Side-chain preferences of a nanobody against an integrase arm-type DNA-binding domain

A site made largely of nonpolar side chains poses a problem of shape: a binder must shield them from water without leaving gaps or crowding them. The site considered here belongs to an integrase arm-type DNA-binding domain-containing protein from Gammaproteobacteria. Its strands display aromatic and aliphatic residues, bordered by loops that mix nonpolar and polar groups.

Target sequence: MEKRFKFTTTKIASLPPNDPDSRSTEAEYSCSELSGFKILVGKNGRKKWLVRYTLNGKKGSASLGIFPALLRNSMEL

Starting nanobody sequence: QLQLVESGGGLVQAGGSMRLSCAASGFKFIVYIGWHRQAPGKQRELVAKIFVGRPSYDDSVKGRFTISRDNTKNTVYLQMNSLKVEDTAVYYCAAFAIGEDDIGFYWGQGTQVTVSS

Predicted starting complex, target first:
């Protein structure tokens, strides 16, 4: 499974659980169309929307909640 | 389905001001929204965006342009001050949005801004 791909709901839903032997709690997948836009997949298969960014040389992140949910008609960035 | 509708363009003298609007509808969630422009014979370029709740600007417009949003009207604005002939372009609203089954970029049809000397 590619770690950087065009996001679709179907492809995201099909992502496998993170490898239970991984040192990382979550596998990180990057959207090919928008830099910093991510899906994180835990060892139990739970998926989270995330945005990573750099502001004034400082890295940050913003969680958008659990996949697939999201508030309808929301511009909460 | 997501629609982006730009308005507010037209003819303005150099040194003048103009406000563009972009009304968004039909989205589940917008991750990024902003303004791009394309001058004749040039590639489309990012002008200003709101991403992760933060505005950012191309260096050519910093201090002159301000992007803002009104979430109650699902509308994003570009206030353009101290306009220069070099700002002449078609201005496009663009959003990266999540719909029911679609995730990706959506574009308005553009609004012409012409700055005369």
């Amino acid at each position: 499974m590619e770690k950087r791909f065009k996001f679709t709901t179907t492809k995201i839903a099909s992502l496998p659980p993170n490898d239970p032997d991984s040192r990382s709690t979550e596998a990180e997948y990057s959207c090919s169309e928008l830099s910093g836009f991510k899906i994180l997949v835990g060892k139990n298969g739970r998926k989270k929307w995330l945005v990573r960014y750099t502001l004034n040389g400082k890295k940050g992140s913003a969680s958008l909640g659990i996949f697939p949910a999201l508030l309808r008609n929301s511009m909460e960035l | 389905q997501l629609q982006l509708v730009e308005s507010g363009g037209g003819l303005v003298q150099a040194g003048g001001s103009m406000r563009l609007s972009c009304a968004a509808s039909g989205f589940k969630f917008i991750v990024y929204i902003g303004w791009h422009r394309q001058a004749p014979g040039k590639q489309r370029e990012l002008v200003a965006k709101i991403f992760v709740g933060r505005p950012s600007y191309d260096d050519s417009v910093k201090g002159r342009f301000t992007i803002s949003r009104d979430n109650t009207k699902n509308t994003v604005y570009l206030q353009m001050n101290s306009l220069k002939v070099e700002d002449t372009a078609v201005y496009y609203c663009a959003a990266f949005a999540i719909g029911e089954d679609d995730i990706g970029f959506y574009w308005g049809q553009g609004t012409q801004v012409t700055v005369s000397s």

All structures and binding changes described here are computed predictions, not measurements. Residues are numbered sequentially along each chain, without an antibody numbering scheme. Mutations are always in the nanobody, and each design is built on and compared with the reference, the best design up to that point.

The first design carries F96I in CDR3, where Phe96 rests against target Cys31, Glu33, Leu34 and Phe37. The mutation is predicted to be highly detrimental to binding. No reliable complex emerges, which suggests that a smaller, branched side chain cannot replace the ring on this patch.

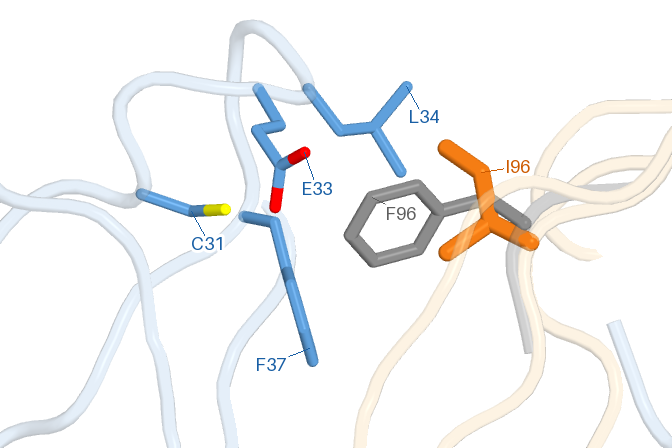
F96I overlaid on the reference pose near target Cys31, Glu33, Leu34 and Phe37, with the old side chain gray, the new one orange and target residues blue. Dashes in these pictures mark polar contacts in a single prediction; some don't hold up in repeat predictions, and the text doesn't count them.

F29L+V31R+I98S+I103V alters CDR1 and CDR3 together. Phe29 touches target Leu64, Leu70, Ser74 and Glu76, and Val31 meets target Leu34 and Phe37. Ile98 lies on target Trp49 and Leu70, and Ile103 on target Phe7, Thr8 and Trp49. If we introduce these mutations, we expect much looser binding. The nanobody can no longer be placed with confidence. Lost nonpolar surface and a charge at position 31 are plausible causes, but cannot be separated.

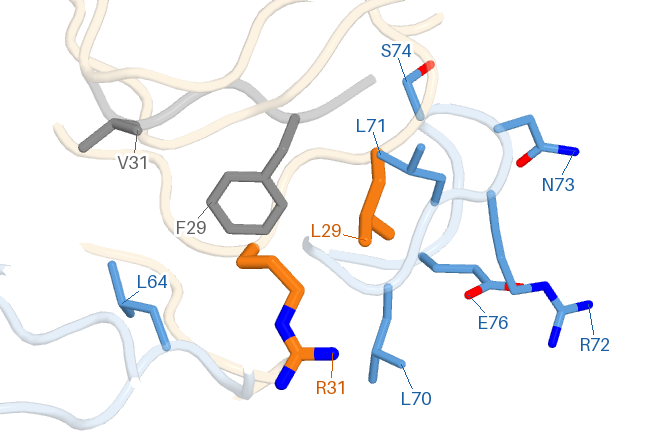
F29L and V31R beside target Leu64, the Leu70 to Ser74 stretch and Glu76.

E100D shortens an acidic CDR3 residue that has no persistent contact with the target. By the model's reckoning, this variant is a stronger binder, and it becomes the reference. Asp100 also lacks a lasting partner, so the contacts do not explain the gain.

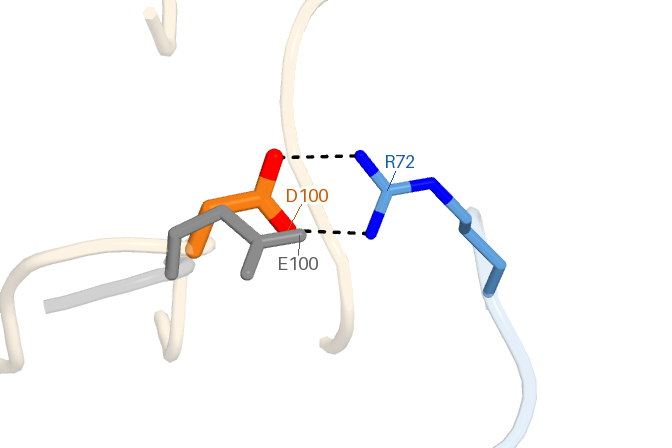
E100D with target Arg72.

In R54I+G99T+D100E+F105W, the replaced Arg54 of CDR2 lies against target Leu55, Phe105 grazes target Glu33 and Leu34, and Gly99 and Asp100 have no regular partners. Predicted binding is up, and all four mutations carry forward, including the return to Glu100. Ile54 covers target Tyr53 as well as Leu55, while Thr99 brushes target Leu70. Trp105 settles on target Glu33 and Leu34 and hydrogen bonds to the backbone of that glutamate. Elsewhere, Ile103 regains contact with target Trp49, and Phe27 stops packing against target Asn73 to Met75. Better nonpolar coverage and the indole NH donor may both help, although neither is tested alone.

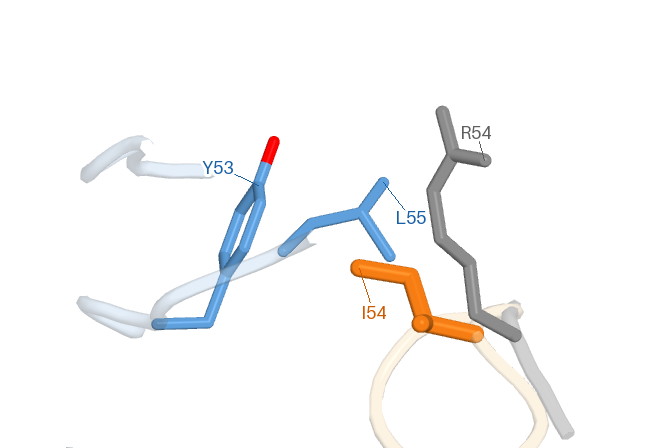
R54I with target Tyr53 and Leu55.

F51L replaces a CDR2 ring that touches target Leu34 and Val51. Applied to this binder, it is predicted to be beneficial, and it is retained. Leu51 keeps only the contact with target Val51, but neighboring binder Val52 now reaches target Ala62. The smaller side chain may let CDR2 sit more comfortably against the strands.

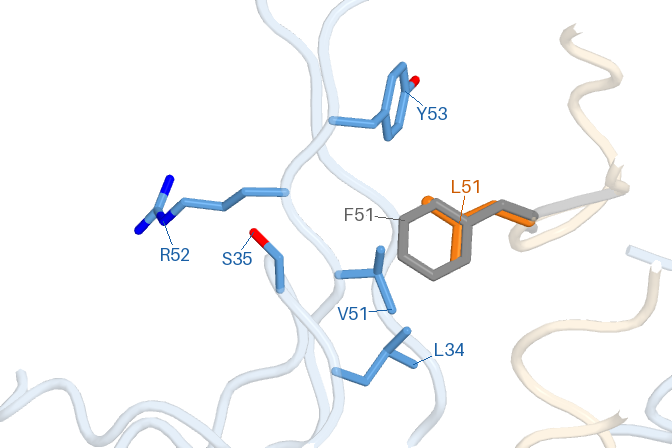
F51L among target Leu34, Ser35, Val51, Arg52 and Tyr53.

F96Y adds a hydroxyl to the ring lying on target Cys31, Glu33, Leu34 and Phe37. With this mutation we expect roughly steady binding, and the reference keeps Phe96. Tyr96 preserves the packing and hydrogen bonds to target Glu33, while the Ile103 backbone gains a hydrogen bond to target Lys6. These bonds may only repay the cost of removing water from the polar groups.

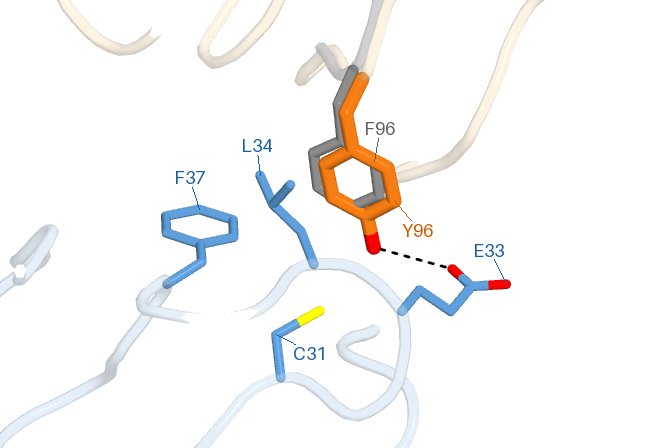
F96Y with target Cys31, Glu33, Leu34 and Phe37.

L51I exchanges the leucine resting on target Val51 for its isomer. The model rates this variant a far weaker binder than the reference. Ile51 still touches the same residue, so the contacts offer no explanation. Because phenylalanine and leucine are both accommodated, branching next to the backbone may be the difficulty.

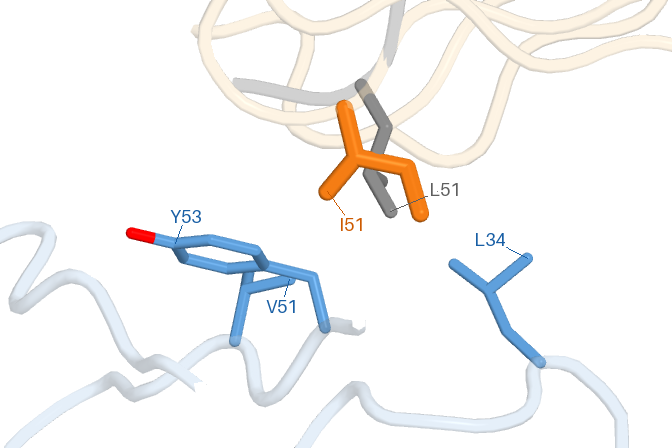
L51I with target Leu34, Val51 and Tyr53.

Y32W enlarges a CDR1 aromatic residue that leans on target Leu34. Predicted binding is essentially flat, and Tyr32 stays. Trp32 meets the same leucine and finds no further partner, so the extra ring surface appears to go unused.

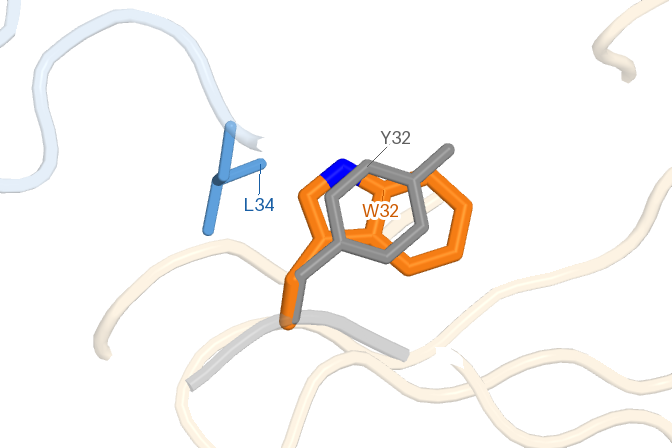
Y32W with target Leu34.

V31F+W105H changes two residues around target Leu34. Val31 also touches target Phe37 and Leu64, and Trp105 bonds to the backbone of target Glu33. The pair is predicted to be strongly detrimental and yields no trustworthy binding geometry. Phenylalanine may overfill the space at position 31, or histidine may cover too little at position 105.

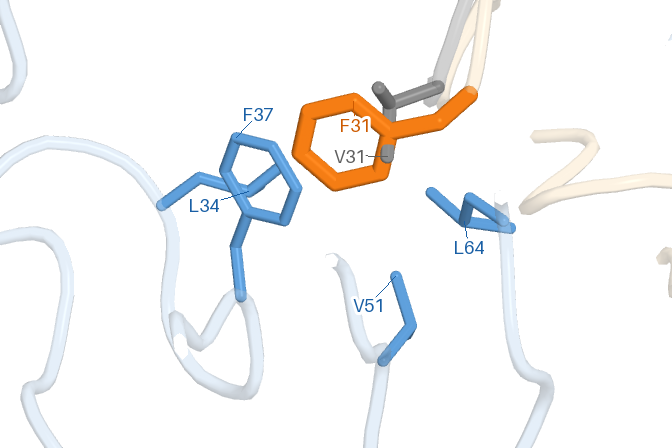
V31F overlaid on the reference pose, with target Leu34, Phe37, Val51 and Leu64.

The next design is K28A+I30L+V52M+I54Y. In the reference, Lys28 touches target Leu70, and Ile30 rests on target Met75 while its backbone bonds to target Ser74. Val52 meets target Val51, Ala62 and Leu64, and Ile54 covers target Tyr53 and Leu55. If we make these changes, looser binding is expected, so none is kept. Ala28 only skims the target's C-terminal loop, and Leu30 trades the earlier contacts for target Leu77. Met52 loses target Ala62, whereas Tyr54 keeps its predecessor's partners. The losses may outweigh new contacts from Ile98 to target Phe37 and from Glu100 to target Leu71.

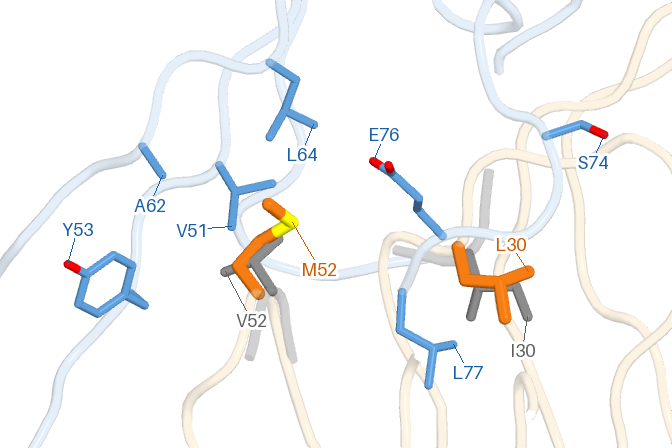
V52M and I30L with target Val51, Tyr53, Ala62, Leu64, Ser74, Glu76 and Leu77.

I54T+F96L+I98F+W105N spans much of the site. Ile54 lies on target Tyr53 and Leu55, Phe96 and Trp105 share target Glu33 and Leu34, and Ile98 touches target Trp49 and Leu70. By the model's reckoning, this variant binds much more weakly than the reference. Its placement is uncertain, and a likely cause is the combined loss of two aromatic side chains and of nonpolar character at position 54.

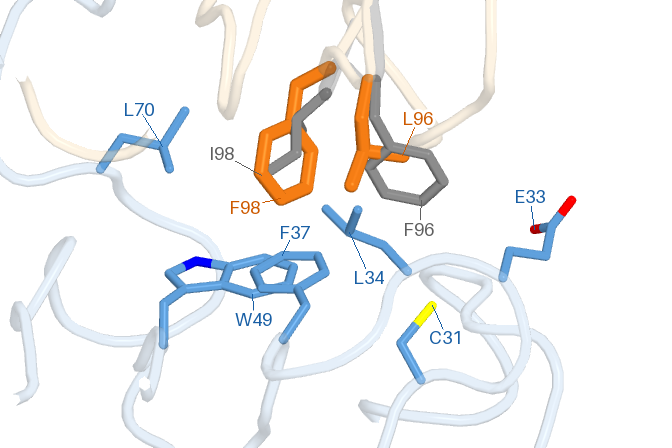
I98F and F96L overlaid on the reference pose, with target Cys31, Glu33, Leu34, Phe37, Trp49 and Leu70.

V52M alone lengthens the side chain that sits among target Val51, Ala62 and Leu64. Predicted binding is sharply down, with no dependable complex. A compact residue seems to suit this space. Methionine does less harm within K28A+I30L+V52M+I54Y, so its cost probably depends on the surrounding residues.

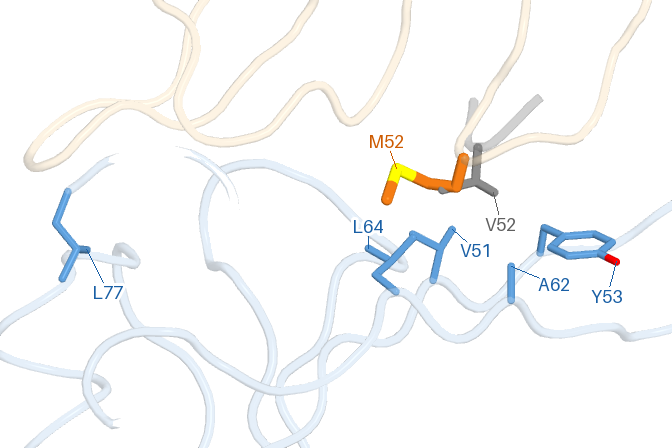
V52M with target Val51, Tyr53, Ala62, Leu64 and Leu77.

K28S removes the long, charged side chain lying against target Leu70. It is predicted to be about neutral for binding and is not adopted. Ser28 makes only glancing contact with that loop, while Ile98 picks up target Phe37. The lysine apparently contributes little.

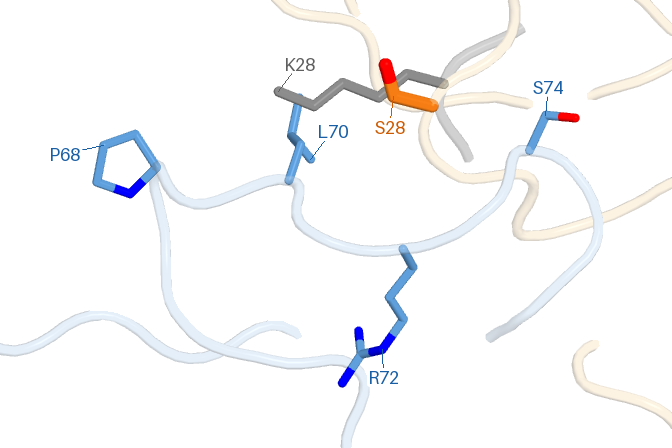
K28S with target Pro68, Leu70, Arg72 and Ser74.

F29I+Y32A+F96W+I98V resizes four side chains. Phe29 lies along target Leu64, Leu70 and Arg72 to Ser74, and Tyr32 touches target Leu34. Phe96 covers the patch around target Phe37, and Ile98 meets target Trp49 and Leu70. With these mutations we expect far looser binding. No convincing bound arrangement is found. Three side chains shrink while one grows, so gaps and crowding are both possible.

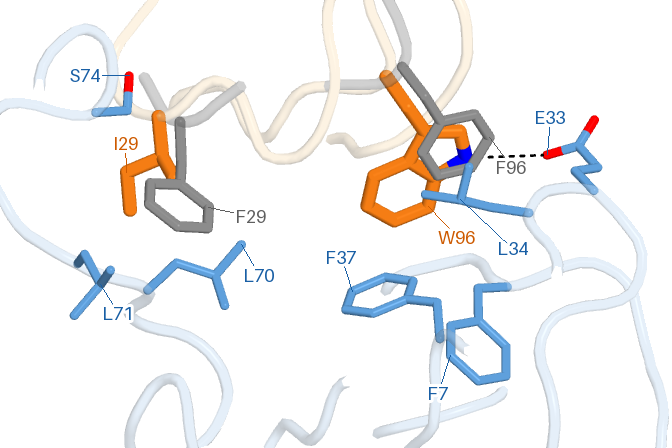
F29I and F96W with target Phe7, Glu33, Leu34, Phe37, Leu70, Leu71 and Ser74.

K28A+I103P replaces the lysine on target Leu70 and the isoleucine on target Phe7 and Thr8. The model rates the variant a stronger binder, and it becomes the reference. Ala28 lightly touches target Arg72 to Ser74, and Pro103 sits against target Phe7 and Trp49. Binder Ala24, Phe29 and Ile98 gain target Met75, Glu76 and Phe37, respectively, while Phe96 loses target Cys31. Proline may stiffen CDR3 and fit well against aromatic rings. The neutral K28S result is consistent with that reading, but neither mutation is isolated.

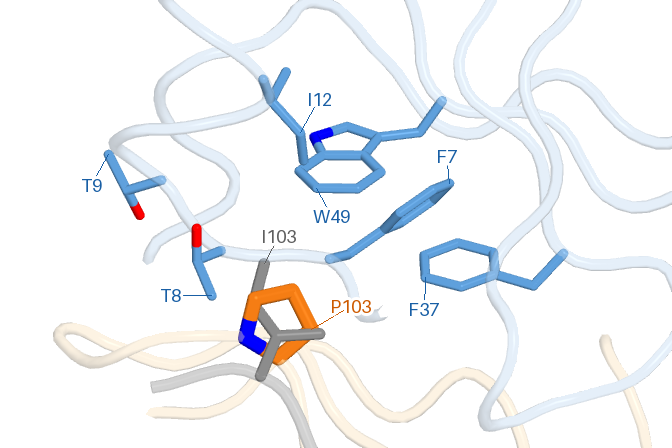
I103P with target Phe7, Thr8, Thr9, Ile12, Phe37 and Trp49.

G53F+I98F places rings at Gly53, which has no stable contact, and at Ile98, which touches target Phe37, Trp49 and Leu70. Computed binding is down, and the reference stands. Phe53 reaches target Ala62 and Phe98 keeps the existing partners, but binder Ala24, Phe29 and Val31 lose target Met75, Glu76 and Leu64, respectively. The added bulk may displace CDR1.

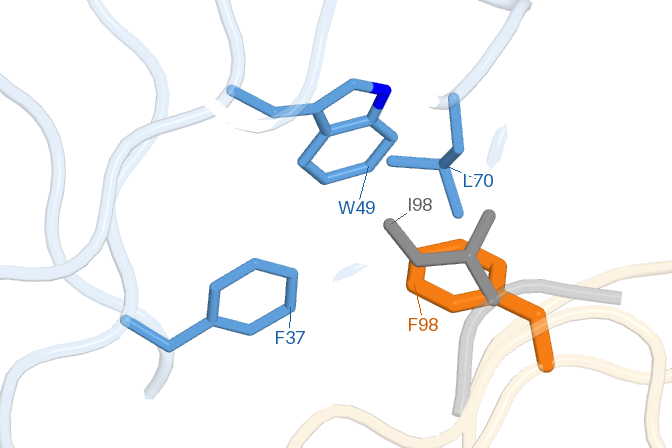
I98F with target Phe37, Trp49 and Leu70.

The best design overall is the one produced by K28A+I103P. It differs from the start by K28A+F51L+R54I+G99T+I103P+F105W and is predicted to bind far better, with a confidently modelled interface.

Final nanobody sequence: QLQLVESGGGLVQAGGSMRLSCAASGFAFIVYIGWHRQAPGKQRELVAKILVGIPSYDDSVKGRFTISRDNTKNTVYLQMNSLKVEDTAVYYCAAFAITEDDPGWYWGQGTQVTVSS

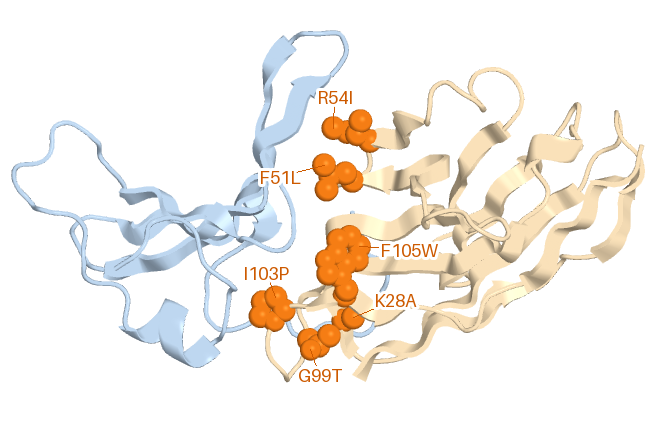
The final complex, with the target pale blue, the nanobody pale orange and side chains that differ from the start as orange spheres.

The predictions favor a closely fitted nonpolar surface across all three CDRs. In CDR3, they favor phenylalanine or tyrosine at position 96 over target Leu34 and Phe37, and isoleucine at 98 against target Trp49. Pro103 and Trp105 are also favored, each on evidence from combined mutations. In CDR2, Leu51, a compact Val52 and a nonpolar Ile54 cover the target strands. In CDR1, Phe29, Ile30 and Val31 cover target Leu70, Met75 and Leu64, while position 32 accepts tyrosine or tryptophan and position 28 can be small. Hydrogen bonds supplement this packing, from Trp105 to the backbone of target Glu33, from Asp102 to target Thr9, and from framework Arg69 to the backbone of target Met75 and Leu77.

The predictions disfavor isoleucine at binder positions 51 and 96, methionine at 52, paired rings at 53 and 98, and combinations that resize several central side chains or make them polar. Matching shape appears to matter more to this target than adding nonpolar bulk.